A threonine on a loop of the ATP synthase epsilon chain from Phycisphaerae is the landmark of this binding site: both chains of the starting antibody Fv gather around it.

The target sequence is: MTTFHCKIVTPSEAVLDEEVQYVSFQAFDGQQGVMRGASPFLSKLGGGVCRIDSATGSTEYVLAGGFAQMNQNSLVLLADGAELASSINPEDAQKKVSQADAKVNAVNEKPLTLAQRESIENEQSLARARLTASRRR

The starting design is: VH: EVQLQQSGPELVKPGASVKMSCKASGYTFTGYPMHWVKQKPGQGLEWIGFINPNDGNTKYNEKFKGKATLTSDKSSSTAYMELSSLTSKDSAVYYCARFLQPSKGMAYWGQGTTLTVSS VL: DVLMTQTPLSLPVSLGDQASISCRSSQSLLTDSGTNLLEWYLQKPGQSPKLLIYKASNRFSGVPDRFSGSGSGTDFTLKISRVEAEDLGVYYCFQNYDQPLTFGGGTKLEIK

The predicted pose of the binder on its target:
Amino acid sequence: MTTFHCKIVTPSEAVLDEEVQYVSFQAFDGQQGVMRGASPFLSKLGGGVCRIDSATGSTEYVLAGGFAQMNQNSLVLLADGAELASSINPEDAQKKVSQADAKVNAVNEKPLTLAQRESIENEQSLARARLTASRRR
Amino acid sequence: EVQLQQSGPELVKPGASVKMSCKASGYTFTGYPMHWVKQKPGQGLEWIGFINPNDGNTKYNEKFKGKATLTSDKSSSTAYMELSSLTSKDSAVYYCARFLQPSKGMAYWGQGTTLTVSS
Amino acid sequence: DVLMTQTPLSLPVSLGDQASISCRSSQSLLTDSGTNLLEWYLQKPGQSPKLLIYKASNRFSGVPDRFSGSGSGTDFTLKISRVEAEDLGVYYCFQNYDQPLTFGGGTKLEIK
């Protein structure tokens, strides 16, 4: 037996509710992989690519952040937002990267709180992940 | 509307190779694996394998390794299957299919490509 | 490989009858989360297969409610409560639990 249950949930909907074999996602401190039998954990999600592998193939989402919870071979990704990577418009993704880069550059010109800096950096990370996902096509 | 349009029938001699196509429309081709299924005349269905168009990764039923080669072309949203060293045992209808979601079944099927291998 | 065995191979019926088709797998298709990774397909003469049931008991969109799937683990059943002419054809069970993905041998539903 090589499967475990995976849900991807946003505030508005359940985006995925499937039996899977491997999930990788962007944790706040790096890309993390999950297989059947992983120990329980709670991890903060960064903006990034989430890859889902199953017996029937692979799909990719871009997650906007949130939390990952694993318990008893059930992985729940509580995401602030989720997009199927295949649905991302490359021109829109490039514009978002340019906008986010500009915000990061402006941080050095105007002092911000730690929370404000993290928000801008998370936006940049998400925008770059969206662009990368759109180019893999 | 999701559509899978397969290439037309093929009549080939033993020992040859054939390459058939499955053109996808109505969805983003690179977002979903493409599966291939064989059906011999008057017989059942047999899973061949799949290709992930986003990275070209493939998985094959062991019975078809060395017989079938799956490729895809992102720019034309087309998946391909090449069958080599053909014998009469390869005469069949071949389908491409896409799952609705990973565990929710093959909801979308091509119309099939009939391959006849005759001596 | 997961072997999928269907019975009967041929099922003659009169229109309006109930039909019952059995599928047995060589290993359990039940996941730890309680999901059975078994599907049912119908192939009408001259057509591509059509999805009927996924996860053992969930009807695909547009499938009439006279079709019902049941069972768990290794033993599964597809029932048709009132057979209509459009239901005639070959029924296949299919597992997506483990690679290679495998179909049952088929059950032909035909008129007596």

All structures and outcomes here are computed predictions, not measurements, and real binding may differ. Residues are numbered sequentially along each chain, not by an antibody scheme. Binder residues are marked heavy-chain or light-chain; the rest, like that threonine, T56, are the target's.

Do heavy-chain N to Y at position 54 and light-chain T to N at position 31 weaken the interaction with the target? Yes, the predicted interaction weakens, and the starting design remains the current lead. In CDR-H2, the asparagine only grazes E60 and R136, whereas tyrosine rests against both, plus A85 and S86, and hydrogen-bonds to E60 and the A133 backbone. The new CDR-L1 asparagine keeps a hydrogen bond to E19 and adds one to T3, but loses the packing against E19. These mostly richer contacts do not explain the decline.

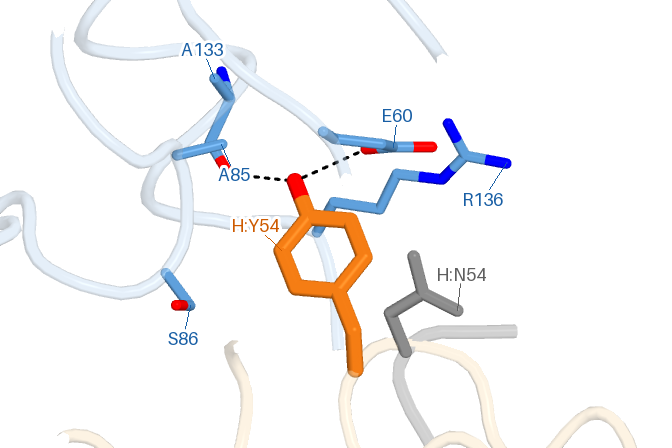
Heavy-chain N to Y at position 54, with the old side chain gray, the new one orange, and target E60, S86, A133 and R136 blue. These views use one predicted model apiece and draw its polar contacts as dashes; the text goes by what most predictions agree on, which may be fewer bonds.

Do heavy-chain Y to W at position 32 and light-chain D to Y at position 32 weaken or strengthen binding? They are predicted to weaken it. The CDR-H1 tryptophan keeps contact with L84 and reaches T59. In CDR-L1, tyrosine spreads over M1, T3, F4, R36 and N73 but gives up aspartate's salt bridge to R36, which may be worth more than the added surface.

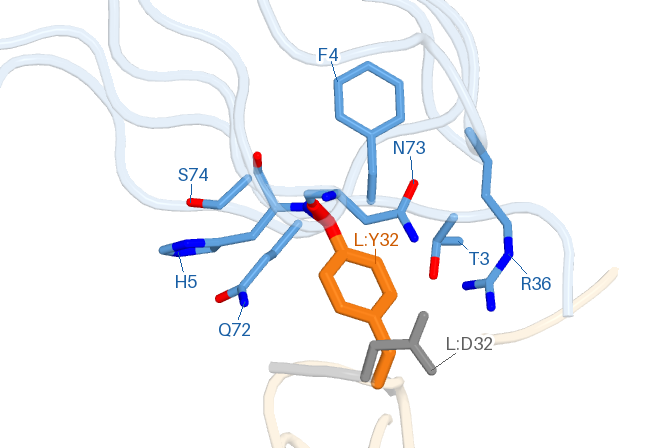
Light-chain D to Y at position 32, with target T3, F4, H5, R36 and N73.

What is the expected outcome of heavy-chain N to Y at position 57 and G to A at 105, with light-chain Y to W at 97 and L to F at 101? Probably greatly diminished binding. The variant cannot be placed reliably on the target. Beforehand, the asparagine brushes R51, the glycine has no consistent partner, and the CDR-L3 tyrosine and leucine touch M1 and A55. Every replacement is larger, so crowding is plausible.

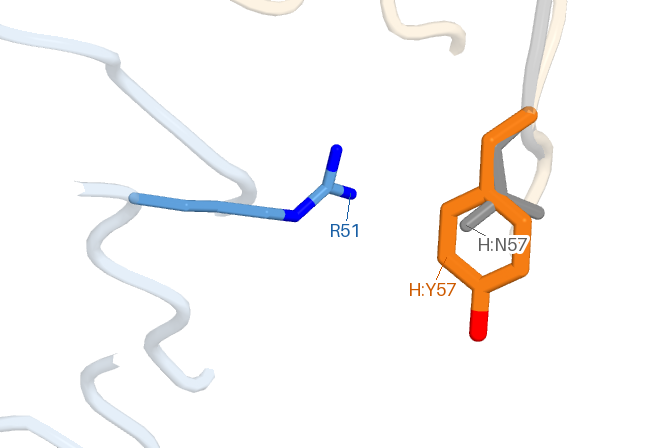
Heavy-chain N to Y at position 57 near target R51, overlaid on the earlier design's pose.

Do heavy-chain F to P at position 99 and K to P at 104, with light-chain Q to F at 99 and L to F at 101, weaken the interaction? Yes, sharply in the prediction, which yields no dependable complex. The original heavy-chain residues lie against T56 and E18, while both light-chain residues hold A55. Prolines may reshape CDR-H3, and phenylalanine cannot supply glutamine's side-chain hydrogen bond.

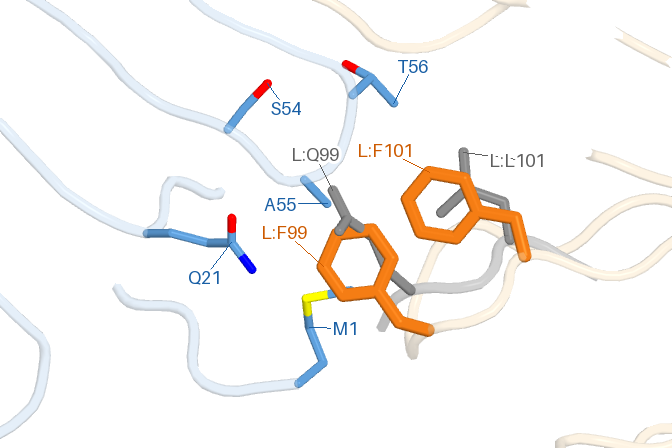
Light-chain Q to F at position 99 and L to F at 101, with target S54, A55 and T56.

Does binding weaken or strengthen with heavy-chain T to I at position 30 and light-chain S to T at 33, Y to F at 97 and L to F at 101? Predicted binding weakens greatly. The original residues meet R137, H5 and E19, M1, and A55, respectively. The mutations look modest, but the variant's placement is too uncertain to show which matters.

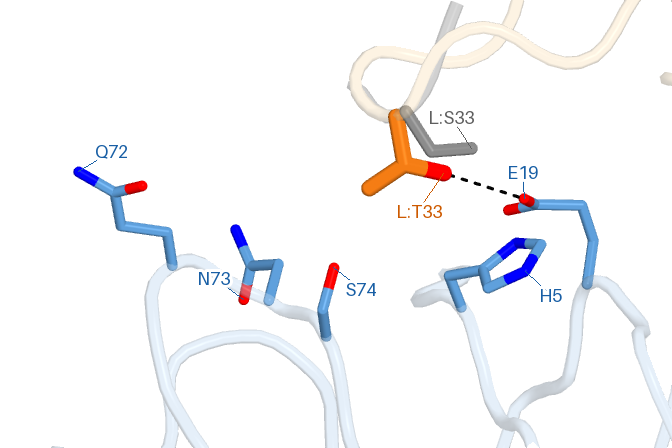
Light-chain S to T at position 33, with target H5, E19 and N73.

What is expected from heavy-chain F to L at position 50 and N to D at 52? Probably much poorer binding. In CDR-H2, leucine keeps contact with T56 but loses G57, and aspartate trades a hydrogen bond to the S58 backbone for a salt bridge with R51. Heavy-chain K74 also loses its bond to the R136 backbone. Unlike asparagine, aspartate has no side-chain hydrogen-bond donor, which may matter beside S58.

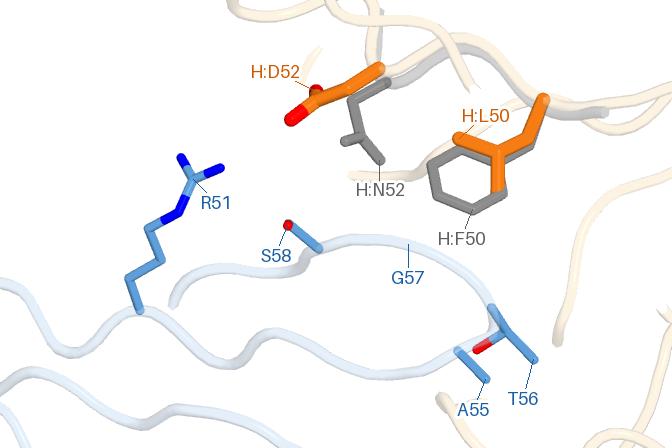
Heavy-chain F to L at position 50 and N to D at 52, with target R51, T56, G57 and S58.

Do heavy-chain T to Q at position 28 and light-chain N to Y at position 96 weaken the interaction? No, the modelled interaction is essentially unaffected, and the starting design stays the current lead. The CDR-H1 glutamine still touches S86 without threonine's hydrogen bond to its backbone, and the CDR-L3 tyrosine rests on T56 as asparagine does. Both mutations may be tolerated, or their effects may cancel.

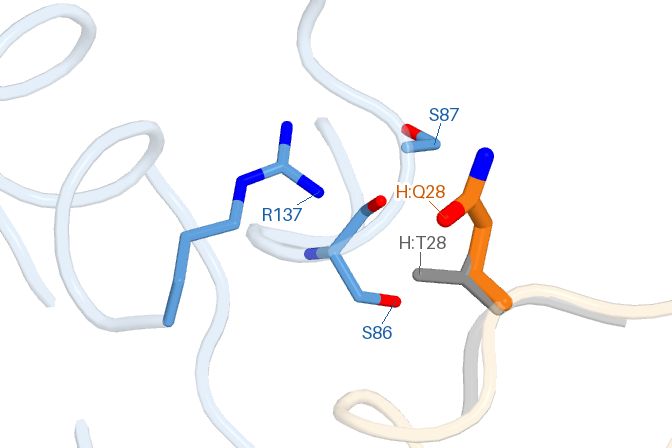
Heavy-chain T to Q at position 28, with target S86, S87 and R137.

Do heavy-chain D to Y at position 55 and P to L at 102 weaken or strengthen binding? They strengthen predicted binding, and this variant becomes the current lead. The CDR-H2 tyrosine replaces a salt bridge to R51 with packing against R51, S58 and E60 and a hydrogen bond to E60. The CDR-H3 leucine keeps proline's E18 contact and backbone bond to T56, and also reaches T59. Light-chain K55 gains a salt bridge to E18, while E19 loses a hydrogen bond from light-chain T31 and contact with light-chain T35. A neutral ring may suit the mixed charges of R51 and E60, though neither mutation is tested alone.

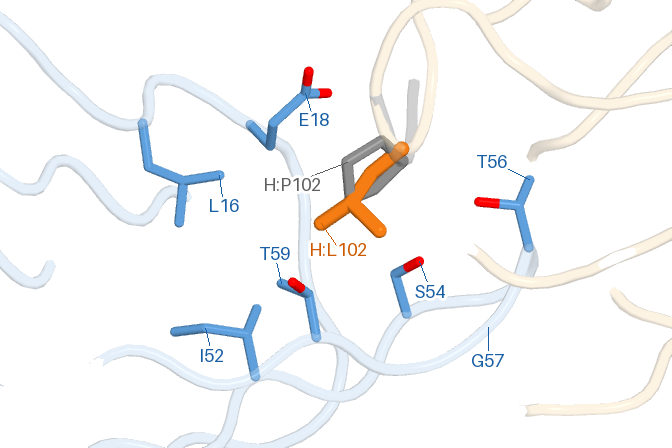
Heavy-chain P to L at position 102, with target E18, T56 and T59.

What is the expected outcome of heavy-chain T to V at position 30, F to L at 50 and N to D at 54, with light-chain T to N at 35? Probably improved binding, and all four mutations pass into the current lead. Valine settles against R137, which threonine only skims, and leucine retains the contacts with T56 and G57. Aspartate turns a marginal position into a salt bridge with R51, despite the nearby negative charge of E60. The light-chain asparagine hydrogen-bonds to E19, where threonine has no stable contact.

Nearby, light-chain T31 regains its E19 bond, heavy-chain Y55 leaves S58 and engages R136, and light-chain K55 loses its salt bridge. The credit cannot be divided, but leucine's presence here suggests that its earlier partner, aspartate at heavy-chain position 52, is the likelier cause of that round's drop.

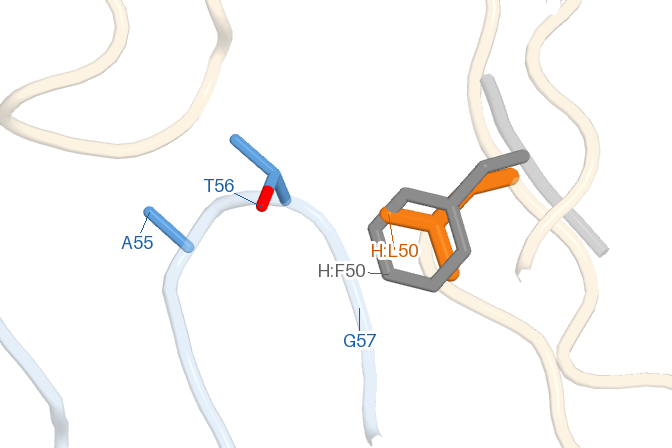
Heavy-chain F to L at position 50, with target A55, T56 and G57.

Does heavy-chain Y to D at position 55, with light-chain T to R at 31, S to V at 33 and L to A at 37, weaken the interaction? Yes, the predicted interaction is far weaker. Aspartate recovers its R51 salt bridge but forfeits tyrosine's bonds to E60 and R136. In CDR-L1, arginine touches E19 without hydrogen-bonding, valine and alanine lose hold of the target, and light-chain D32 loses its salt bridge to R36. Dismantling the network around E19 probably contributes.

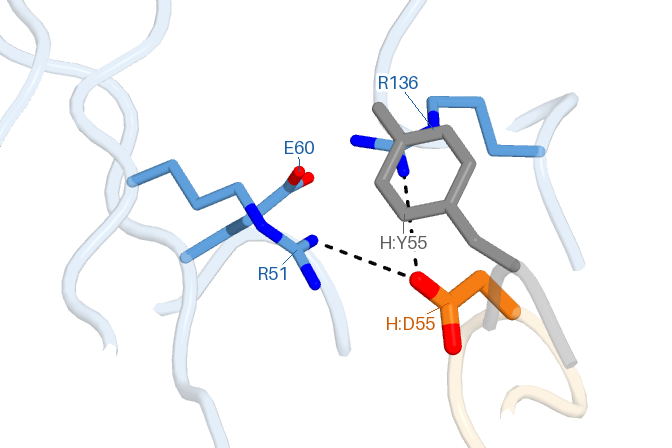
Heavy-chain Y to D at position 55, with target R51, E60 and R136.

Do heavy-chain G to S at position 31 and Y to N at 55, with light-chain S to W at 33 and L to Y at 37, weaken or strengthen binding? They are expected to weaken it severely, and no trustworthy arrangement emerges. The glycine only grazes T59 and S86, but the heavy-chain tyrosine spans R51, E60 and R136, and both light-chain residues meet E19. Losing that ring or crowding E19 could be responsible.

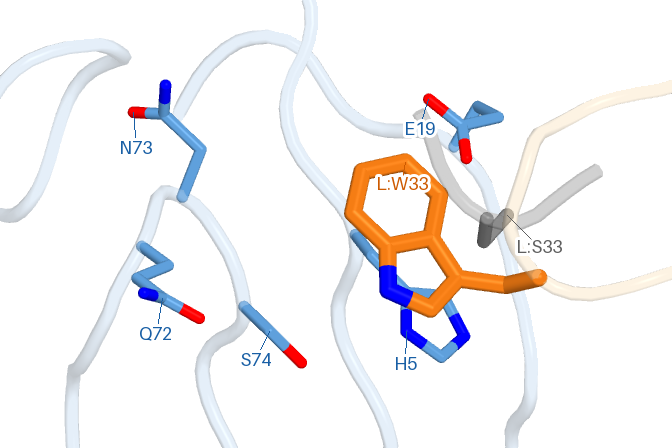
Light-chain S to W at position 33, with target H5, E19 and N73.

What is expected from light-chain D to N at position 32, S to W at 33, N to V at 96 and L to I at 101? Probably a large loss of binding. The new contacts cannot be established, but asparagine lacks the charge that pairs with R36, and tryptophan may not fit serine's place by H5 and E19. The CDR-L3 contacts with T56 and A55 could also suffer.

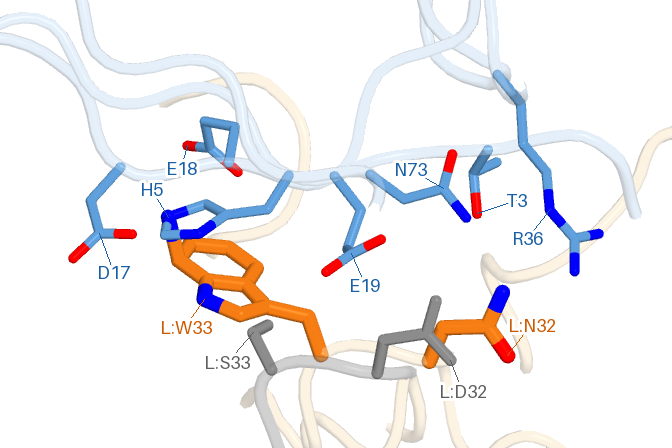
Light-chain D to N at position 32 and S to W at 33, with target H5, E19 and R36.

Do heavy-chain Y to W at position 55 and S to Y at 103 weaken the interaction? Yes, the computed interaction weakens. Tryptophan lies against R51 and E60 but loses the hydrogen bonds to E60 and R136, and heavy-chain D54 switches its salt bridge from R51 to R136. The CDR-H3 tyrosine keeps the backbone bond to E18 and reaches E19 and S54 through T56, but serine's side-chain bond to E18 disappears. Added bulk seems a poor substitute for these polar contacts.

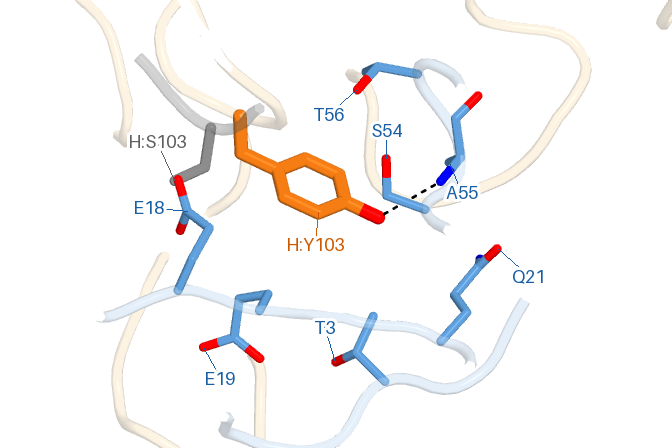
Heavy-chain S to Y at position 103, with target E18, E19, S54, A55 and T56.

Does binding weaken or strengthen with heavy-chain G to Y at position 31 and S to E at 103, plus light-chain L to I at 37 and N to L at 96? Modelled binding weakens greatly, leaving the complex unresolved. Glutamate replaces a serine bonded to E18, so repulsion is plausible. The other mutations add bulk near S86 and alter residues touching E19 and T56, and may share the blame.

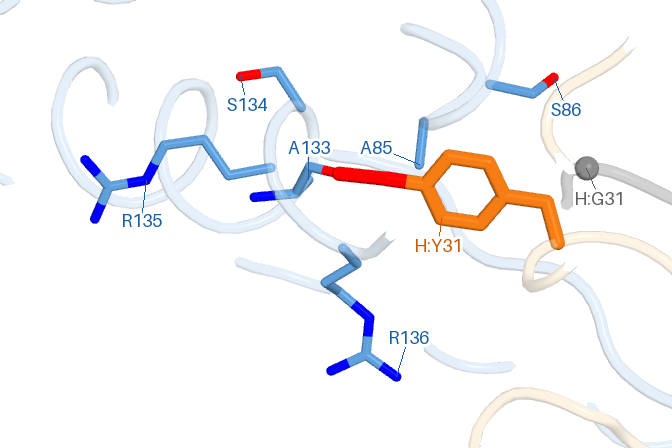
Heavy-chain G to Y at position 31, with target A85, S86 and R136.

What is the expected outcome of heavy-chain Q to G at position 101 and light-chain L to F at position 101? Probably much diminished binding, with no reliable placement. The glutamine only brushes E18 and Y61, although glycine could loosen CDR-H3. The leucine sits against A55, and every round with phenylalanine here fares badly, hinting at limited room.

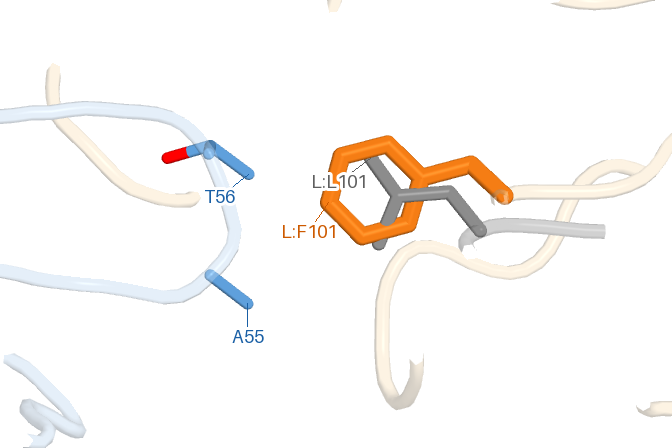
Light-chain L to F at position 101, with target A55 and T56.

Do heavy-chain L to V at position 50 and N to R at 52 weaken the interaction? Yes, by a wide predicted margin. The shorter valine loses G57 and hardly reaches T56. Arginine still bonds to S58 and pairs with E60, but brings positive charge beside R51, which loses its salt bridge with heavy-chain D54 and its packing with heavy-chain Y55. The new salt bridge may come at its neighbours' expense.

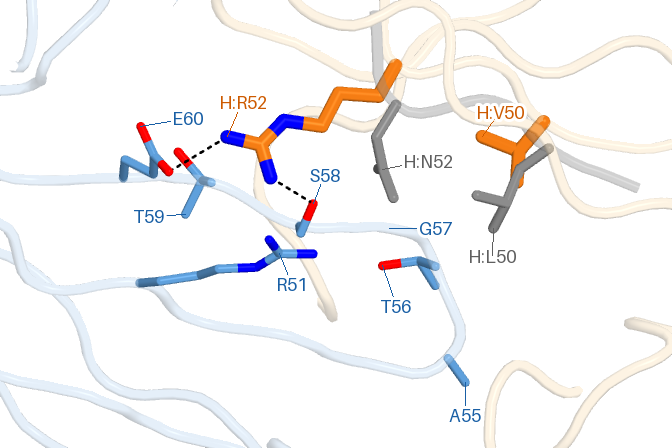
Heavy-chain L to V at position 50 and N to R at 52, with target R51, T56, S58 and E60.

Do heavy-chain L to H at position 102 and S to G at 103, with light-chain S to F at 33 and L to P at 101, weaken or strengthen binding? Predicted binding weakens drastically, and the new geometry is uncertain. The original heavy-chain pair holds E18, T56 and T59, and the light-chain pair holds H5, E19 and A55. Removing the serine hydroxyls that bond to E18 and E19 is one plausible cause.

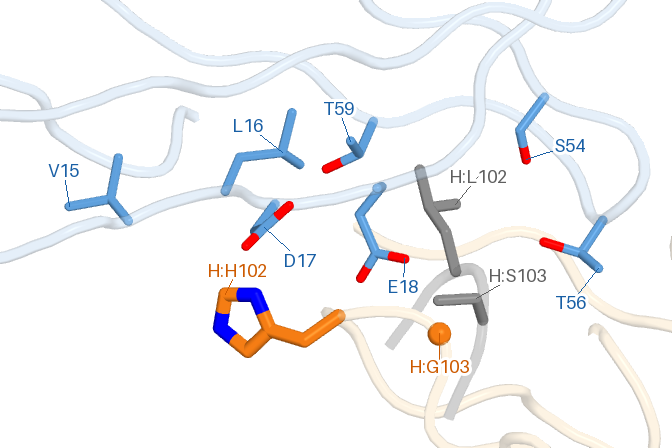
Heavy-chain L to H at position 102 and S to G at 103, overlaid on the earlier design's pose, with target E18, T56 and T59.

The best design overall comes from the ninth round. It carries heavy-chain V30, L50, D54, Y55 and L102 and light-chain N35, and is predicted to bind better than the start, with moderate confidence in its interface.

Its sequence is: VH: EVQLQQSGPELVKPGASVKMSCKASGYTFVGYPMHWVKQKPGQGLEWIGLINPDYGNTKYNEKFKGKATLTSDKSSSTAYMELSSLTSKDSAVYYCARFLQLSKGMAYWGQGTTLTVSS VL: DVLMTQTPLSLPVSLGDQASISCRSSQSLLTDSGNNLLEWYLQKPGQSPKLLIYKASNRFSGVPDRFSGSGSGTDFTLKISRVEAEDLGVYYCFQNYDQPLTFGGGTKLEIK

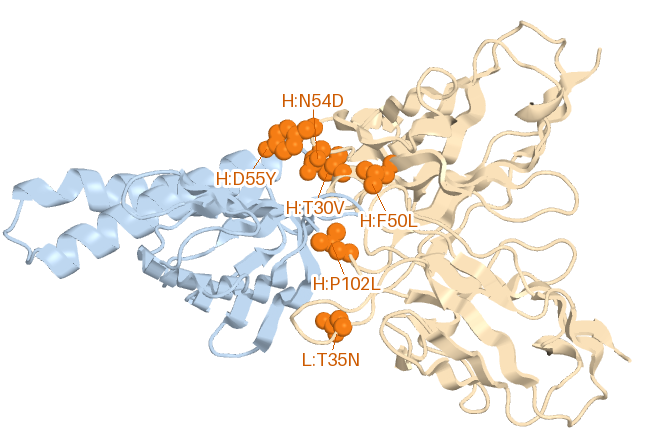
The whole final complex, with the target pale blue, the binder pale orange, and side chains that differ from the start as orange spheres.

The predictions favor a close fit around the target loop from A55 to G57, supplied by heavy-chain P33, H35, L50, F99 and L102 and light-chain N96, Q99 and L101. This combines hydrophobic packing with hydrogen bonds to the target backbone, continued at S58 by the neutral amide of heavy-chain N52. At E18 and E19 they favor small, neutral hydrogen-bond donors: heavy-chain S103 and light-chain T31, S33 and N35, with light-chain L37 packed alongside. The charged patch of R51, E60 and R136 suits aspartate at heavy-chain position 54 beside tyrosine at 55, while R36 suits aspartate at light-chain position 32.

The predictions disfavor charge at heavy-chain position 52, replacing light-chain S33 or L101, and trading established polar contacts for bulky rings. Because every round changes several residues, these preferences are inferred from combinations and are not established for any single position.